# Editing a nanobody against a phage gp6-like head-tail connector protein

The surface that the nanobody covered on the phage gp6-like head-tail connector protein combined a leucine-rich helical face, the N-terminus and a loop region carrying several acidic side chains.

Target sequence: MLLTLDEIKMQCRLENDFTDEDRLLELLALAAEAKATTYLNRNLYKTNDEIPELDEDGMVITEDIRLGLLMLVSHWYENRSSVSELEKSATPMAFEFLLQPRRLPVSGF

Starting nanobody: QVQLVESGGGPVEAGGSLRLSCAASGRKLRAFLFAWFRQAPGKEREFLSVLALGSGWTSIADSVKGRFTMSRDPAKITVYLQMNGLKPEDTAVYYCAAGGGGNVFGFDRPENYDDWGQGTQVTVSS

Folding the sequences together gives this model.
Amino acid sequence: MLLTLDEIKMQCRLENDFTDEDRLLELLALAAEAKATTYLNRNLYKTNDEIPELDEDGMVITEDIRLGLLMLVSHWYENRSSVSELEKSATPMAFEFLLQPRRLPVSGF
Amino acid sequence: QVQLVESGGGPVEAGGSLRLSCAASGRKLRAFLFAWFRQAPGKEREFLSVLALGSGWTSIADSVKGRFTMSRDPAKITVYLQMNGLKPEDTAVYYCAAGGGGNVFGFDRPENYDDWGQGTQVTVSS
Repeated sequence: MLLTLDEIKMQCRLENDFTDEDRLLELLALAAEAKATTYLNRNLYKTNDEIPELDEDGMVITEDIRLGLLMLVSHWYENRSSVSELEKSATPMAFEFLLQPRRLPVSGF
Repeated sequence: QVQLVESGGGPVEAGGSLRLSCAASGRKLRAFLFAWFRQAPGKEREFLSVLALGSGWTSIADSVKGRFTMSRDPAKITVYLQMNGLKPEDTAVYYCAAGGGGNVFGFDRPENYDDWGQGTQVTVSS
């Protein structure tokens, strides 16, 4: 995952030793990463060495994108119990605001 | 579209090990998830493992947990399946698949993957 469980739990106001929902938090983080990849039209990596040569548009995650992912994960987590959580959740406008400056166009022209 | 080529299959004795490779090629990469599936004759494709390209996150099916591991080459888009303690019931065609991550909660479902390799045969003798 691009995020750590510890920072996800801090964002969600969970105790670090509460592990009952670790699998759910991992899947939420993965879903947020997928959403960011689709929105940016580029893959995110932890470090520059991890960007494959074939992935010309890949980038290292930045702190503003990291914050956007954390906000999206916590948004989905907070809304999971009152609705059919993740399948219905809207992407927060703050997420798009944070990622928009690094977004690539869908086509080459 | 990503072209996927599996390799590393073949005959192996029970208790042995194999390492399968899946090399991605083509135009610009758009795949988010890579997965390994297998299909024995007369059976449905069975999910084995998944890897998220960017973060390296992985999940392994319970049926092979502790014996199989999935990894990737950081410099190339090549994913691996390390298979240890092989048994005759592991005999199957092994497929590599790639998808855009449209439903990450369905990562174990073949219909969520856009691109597939041709498969590599693994045959485990007793």

Residues are numbered sequentially along each chain, without an antibody numbering scheme. All structures were predicted, and every outcome was computed from them rather than measured.

At the start, the binder's CDR1 offered K28 and R30 to target D57, and F32 to target L30, E33 and A34. In CDR2, S55 and W57 lay by the target's N-terminus, while V104, F105 and F107 of CDR3 covered target L27, L30 and A31. Each candidate was built from and compared with the best design so far, called the reference. Edits always name binder residues.

## CDR2 beside Y45 and CDR3 on the helical face

The first candidate combined G26E, G54L and F105S, and came out far behind in the prediction. Binder G26 had grazed target L54, G54 had skirted target L2, E33 and L44 to K46, and F105 had rested on target L27. The candidate could not be placed reliably, so its contacts were unknown. Crowding at position 54 and loss of the ring at 105 were both possible causes.

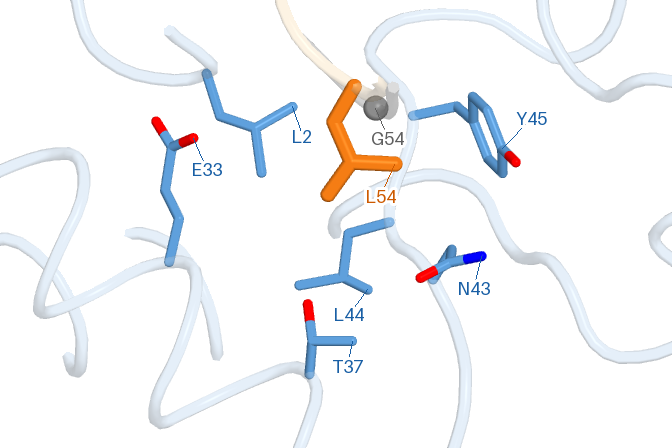
G54L is shown near target L2, E33, L44 and Y45, with the old side chain gray, the new one orange and target residues blue. Throughout, dashed lines are the polar contacts of just the one model drawn; the discussion ignores those that don't recur across predictions.

With G54A and F105L, predicted affinity decreased. The new alanine met target Y45, and the leucine reached target L27, A31, V83 and E87. The backbones of binder residues 104 and 105 gained hydrogen bonds to target E87, but binder S55 lost one to target E33. Even a methyl group at 54 may have disturbed CDR2, although the two edits were not separated.

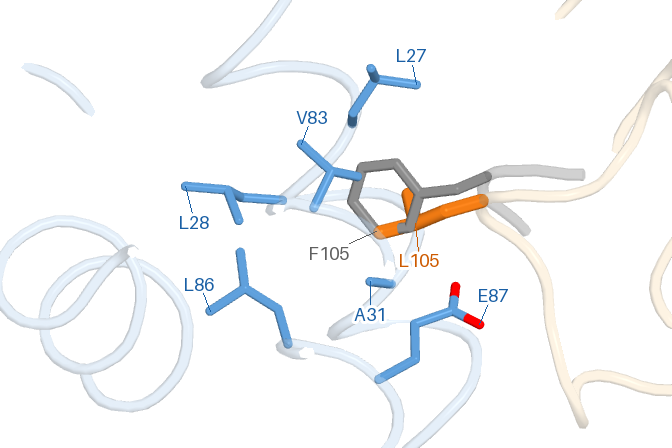
F105L is shown with target L27, A31, V83 and E87.

L53I alone was predicted to be tolerated, with essentially no change. Like the leucine, the isoleucine in CDR2 only brushed target N43 and Y45. Moving the branch point of a loosely engaged side chain apparently mattered little, and the starting design remained the reference.

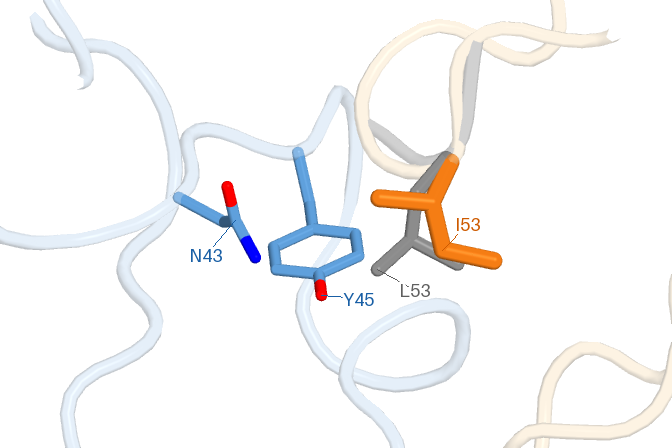
L53I is shown beside target N43 and Y45.

The pair G54F and V104Y was predicted to be severely damaging, and no dependable binding mode emerged. Binder G54 had lain close to target L44 to K46, while V104 had fitted against target L30 and A31. Either aromatic ring could have demanded more room than its site offered.

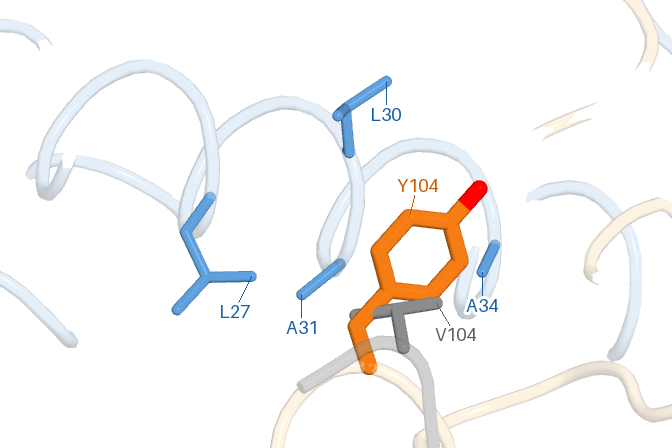
V104Y is shown with target L27, L30, A31 and A34.

A candidate carrying L29I and F105A was superior by the score and became the reference. In CDR1, I29 settled against target L54, which the leucine had only grazed. A105 gave up target L27 for V83, and the backbones of binder residues 104 and 105 hydrogen-bonded to target E87. Binder F32 lost its contact with target L30, and S55 a hydrogen bond to target E33. Better CDR1 packing or the new CDR3 bonds may have outweighed these losses, but neither edit was tested alone.

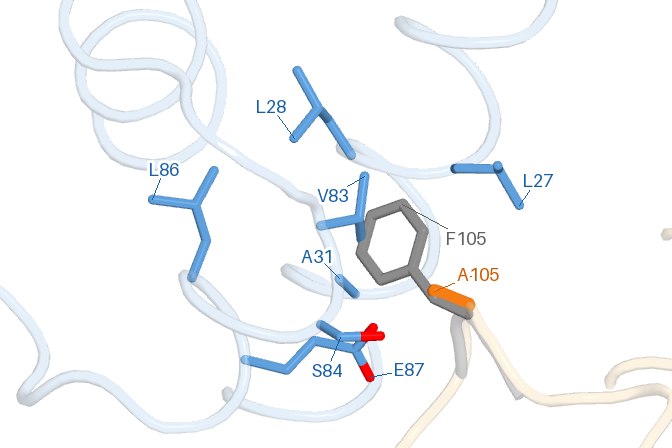
F105A is shown with target L27, V83 and E87.

## CDR2 along the N-terminus and the Y45 loop

Together, G54Y, S59G and G102D were predicted to destabilize the complex greatly, leaving its arrangement uncertain. The original residues had made only light contacts: G54 around target L2 and Y45, S59 with target R23, and G102 with target E87. Tyrosine may have crowded the first site, and aspartate may have been repelled by the glutamate at the last.

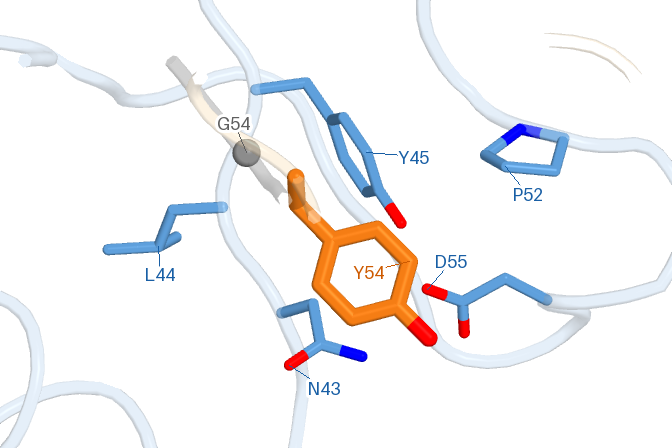
G54Y is shown with target N43, L44 and Y45.

Predicted affinity decreased sharply with S55Y, W57Y and G100Y. Binder S55 had hydrogen-bonded to the backbone of target M1 and nestled against M1 and L2. Binder W57 had covered target M1 and L30, and G100 had just reached target T37's neighbor, T38. No trustworthy complex was obtained, perhaps because tyrosine was too large at two sites and covered less surface than tryptophan at the other.

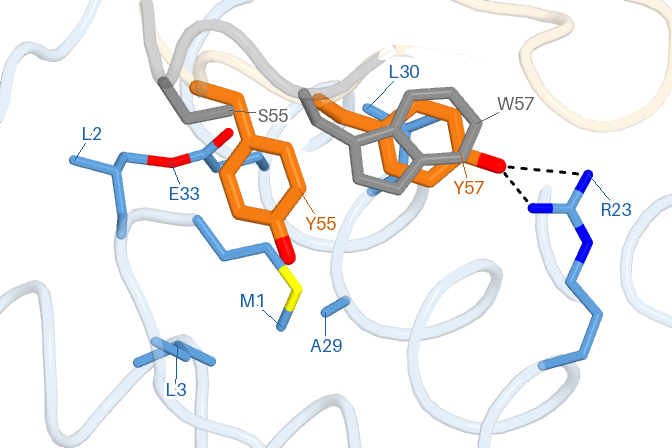
S55Y and W57Y are shown with target M1, L2, L30 and E33.

The combination A31I, L53V and S55V was far inferior by the score and had no convincing placement. Binder A31 had sat lightly by target N43, and L53 had by now been resting on target Y45. Valine shortened the reach at 53 and removed the hydroxyl at 55, by the target's N-terminus. Either change, or the added bulk at 31, could have been responsible.

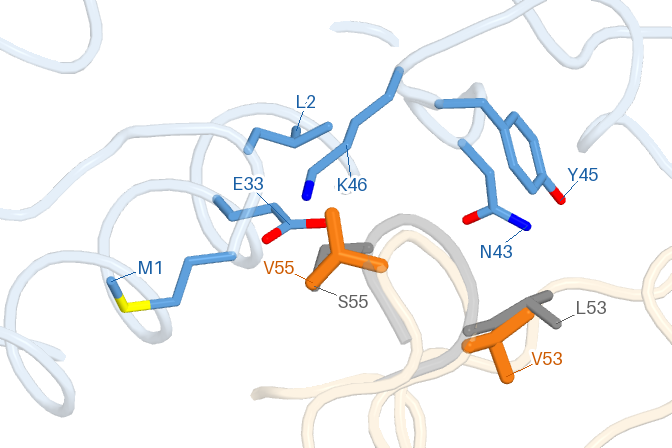
S55V and L53V are shown with target M1, L2, N43 and Y45.

I29T with L53D also came out far behind in the prediction, with no reliable geometry to inspect. The edits put polar groups where binder I29 had met target L54 and binder L53 had met target Y45. Burying a hydroxyl or carboxylate against such surfaces costs hydration, which offered a plausible explanation.

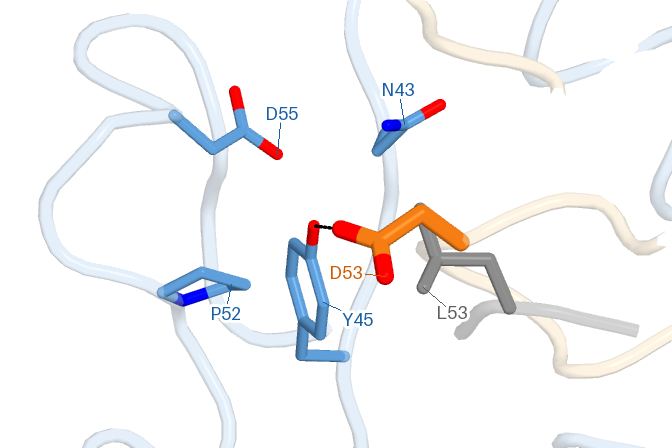
L53D is shown with target N43, Y45, P52 and D55.

The single edit L53W was predicted to be advantageous and was carried forward. Tryptophan kept the packing against target Y45 and added a hydrogen bond to it. Elsewhere, binder R30 regained its salt bridge with target D57, F32 returned to target L30, and framework I77 met target L54. The indole, with its broad face and NH donor, seemed well matched to tyrosine and may have helped seat the neighboring loops.

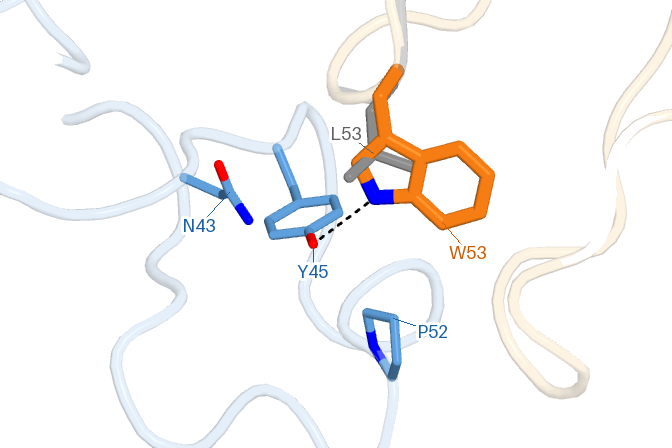
L53W is shown with target N43, Y45 and P52.

## CDR3 between the leucines and E87

A105F left predicted affinity about unchanged, so the reference kept its alanine. The restored ring lay across target L24, L27 and L28, and binder R30 gained contact with target N41. However, the backbone hydrogen bonds from binder residues 104 and 105 to target E87 disappeared. Added nonpolar packing and lost polar contacts appeared to cancel.

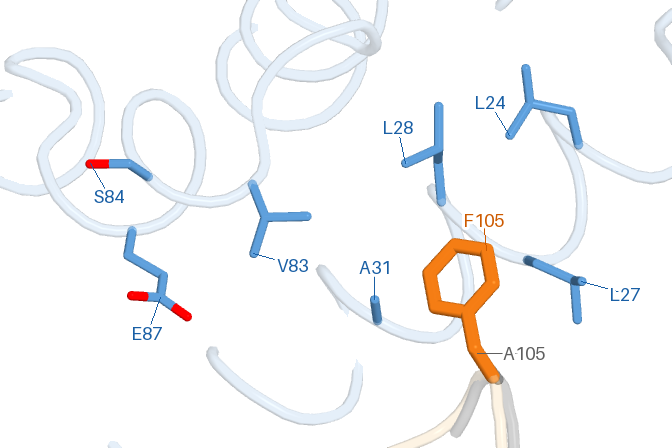
A105F is shown with target L24, L27, L28 and E87.

When L33F, G102N and A105F were made together, the candidate came out ahead in the prediction and became the reference. Binder F105 now spanned target L24, L27, L28, V83 and E87, while V104 kept its backbone hydrogen bond to E87. Neither leucine nor phenylalanine at binder position 33 held a steady target contact, and N102, like the glycine, only brushed target E87. Since A105F alone had been neutral, one or both companion edits probably helped, though their own contacts did not explain how.

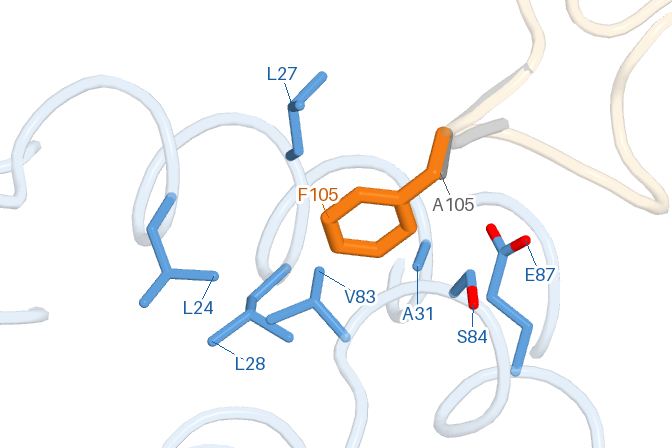
A105F is shown with target L24, L27, L28, V83 and E87.

## CDR2 and its neighbors from M1 to D57

G54D by itself was predicted to be severely damaging, and the nanobody could no longer be positioned with confidence. The glycine had lain lightly along target L44, Y45 and K46. Every candidate with a side chain here had fallen behind, and this one isolated the position. The loop probably needed either the small size of glycine or a backbone conformation that glycine readily adopts.

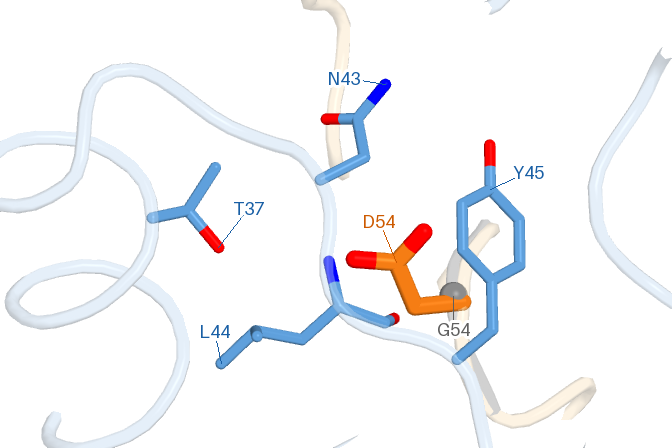
G54D, laid onto the earlier design's pose, is shown with target T37, N43, L44 and Y45.

S55R and F105V together were far inferior by the score and gave no credible complex. Arginine replaced the compact serine bonded to the backbone of target M1, and valine replaced the ring spread over the target's leucines and V83. Because alanine had been acceptable at 105 in an earlier reference, crowding at 55 seemed the likelier cause, though this was not isolated.

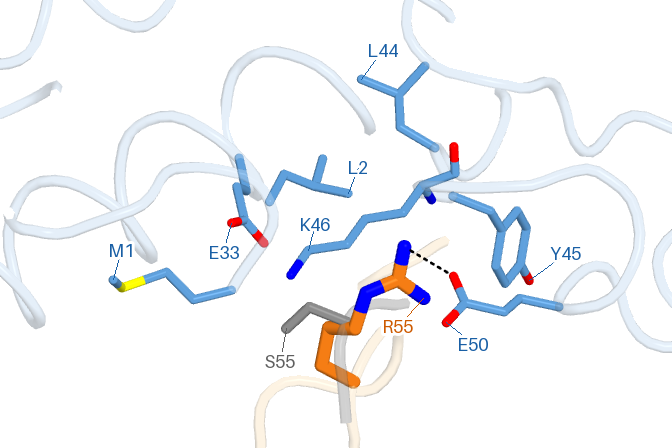
S55R is shown with target M1, L2, E33 and K46.

For S55V with S59G, predicted affinity decreased steeply and the binding mode was unresolved. Binder S55 had hydrogen-bonded to the backbone of target M1, and S59 to target R23. Neither replacement had a hydroxyl, so CDR2 may have lost polar anchors on both sides of W57.

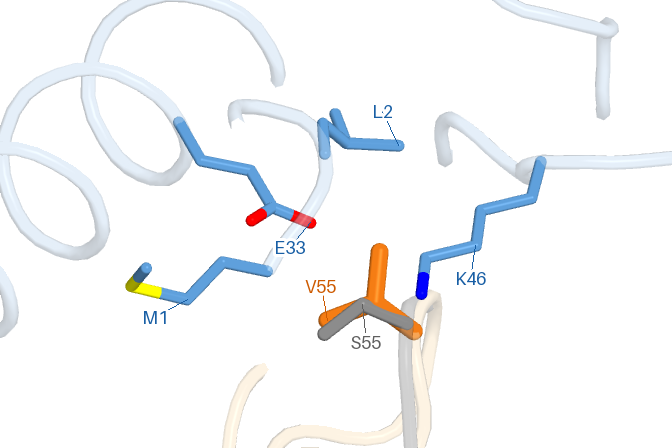
S55V is shown with target M1, L2, E33 and K46.

The edits S55F, W57F and F105N were predicted to destabilize the complex greatly, again without a reliable structure. They replaced the serine at target M1 and L2 with a ring, shrank the aromatic cover over target M1 and L30, and offered a polar amide to the target's leucine patch. Any of these could have contributed.

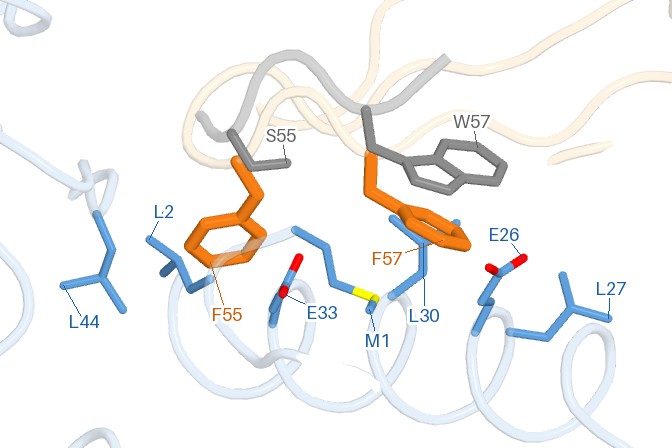
S55F and W57F are shown with target M1, L2, L27 and L30.

A candidate with I29L, W53L and N102K came out behind in the prediction. Binder L29 kept the backbone hydrogen bond that I29 had made to target N43 and added contact with target D55. L53 still rested on target Y45 but could not hydrogen-bond to it. K102 found no steady partner, although the asparagine had been near acidic target E87. Binder K28 and R30 lost their salt bridges to target D57, and R30 its bond to the backbone of target N41. This partly mirrored L53W, suggesting that the tryptophan supported CDR1.

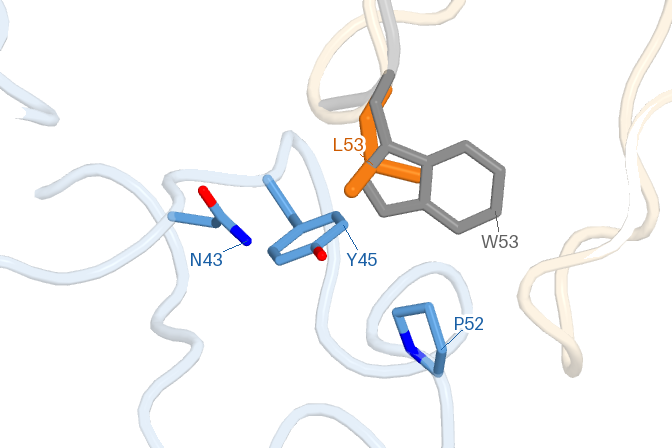
W53L is shown with target N43, Y45 and P52.

W57E alone was predicted to be strongly damaging, and the nanobody shifted on the target. The glutamate touched target M1 and hydrogen-bonded to its backbone, but no longer covered target L30. Binder F33 gained contact with target A34, and S55 formed hydrogen bonds to target E33. Meanwhile, binder F32 left target L30 and E33, and I29 lost its bond to target N43. The new contacts apparently could not replace a large nonpolar ring over M1 and L30.

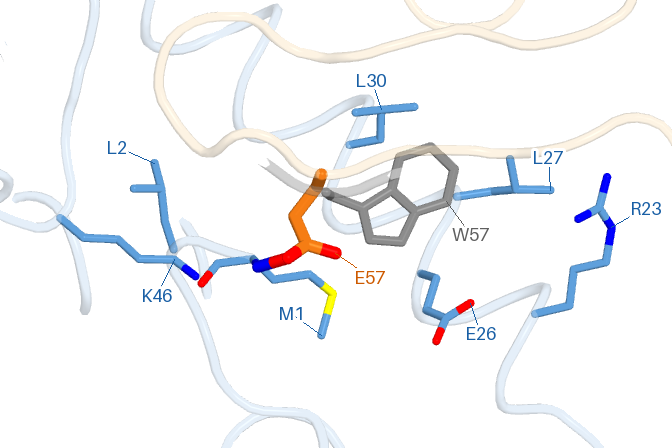
W57E is shown with target M1, L2, L27 and L30.

## The whole interface

The best design was the reference established by L33F, G102N and A105F. It differed from the start by L29I, L33F, L53W and G102N, with position 105 back at phenylalanine. It was far superior to the start by the score, and its interface was predicted with confidence.

Final nanobody: QVQLVESGGGPVEAGGSLRLSCAASGRKIRAFFFAWFRQAPGKEREFLSVLAWGSGWTSIADSVKGRFTMSRDPAKITVYLQMNGLKPEDTAVYYCAAGGGNNVFGFDRPENYDDWGQGTQVTVSS

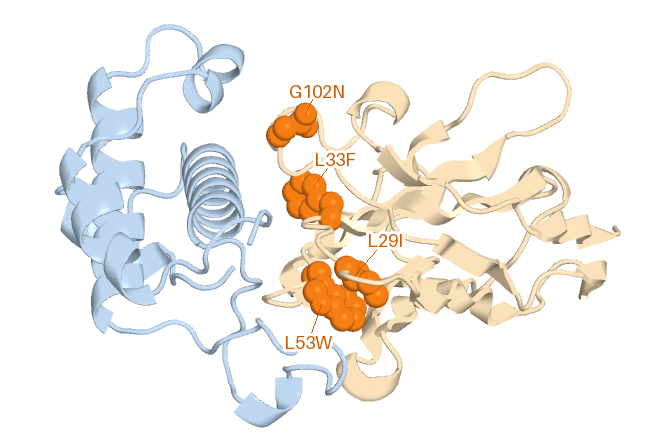
The final complex is shown with the target pale blue, the binder pale orange and the side chains that differ from the start as orange spheres.

## What the target wants from a binder

The predictions favored nonpolar cover for the target's helical face: binder F32 and W57 around target L30, V104 against L30 and A31, and F105 and F107 around L27. Position 105 could also be alanine, and the best design combined its ring with a backbone hydrogen bond from V104 to target E87.

At target Y45 they favored tryptophan in binder position 53, offering both packing and a hydrogen bond. Basic K28 and R30 complemented target D57, with R30 also reaching D55, while framework R72 paired with target E50 and I77 lay against target P52 and L54. These four binder residues were never varied. I29, F33 and N102 were favored only within combinations.

In CDR2, the predictions favored keeping G54, W57 and, with less direct evidence, the serines at 55 and 59. The edits to avoid were a side chain at 54, a larger or nonpolar residue at 55, and an acidic replacement for the tryptophan at 57.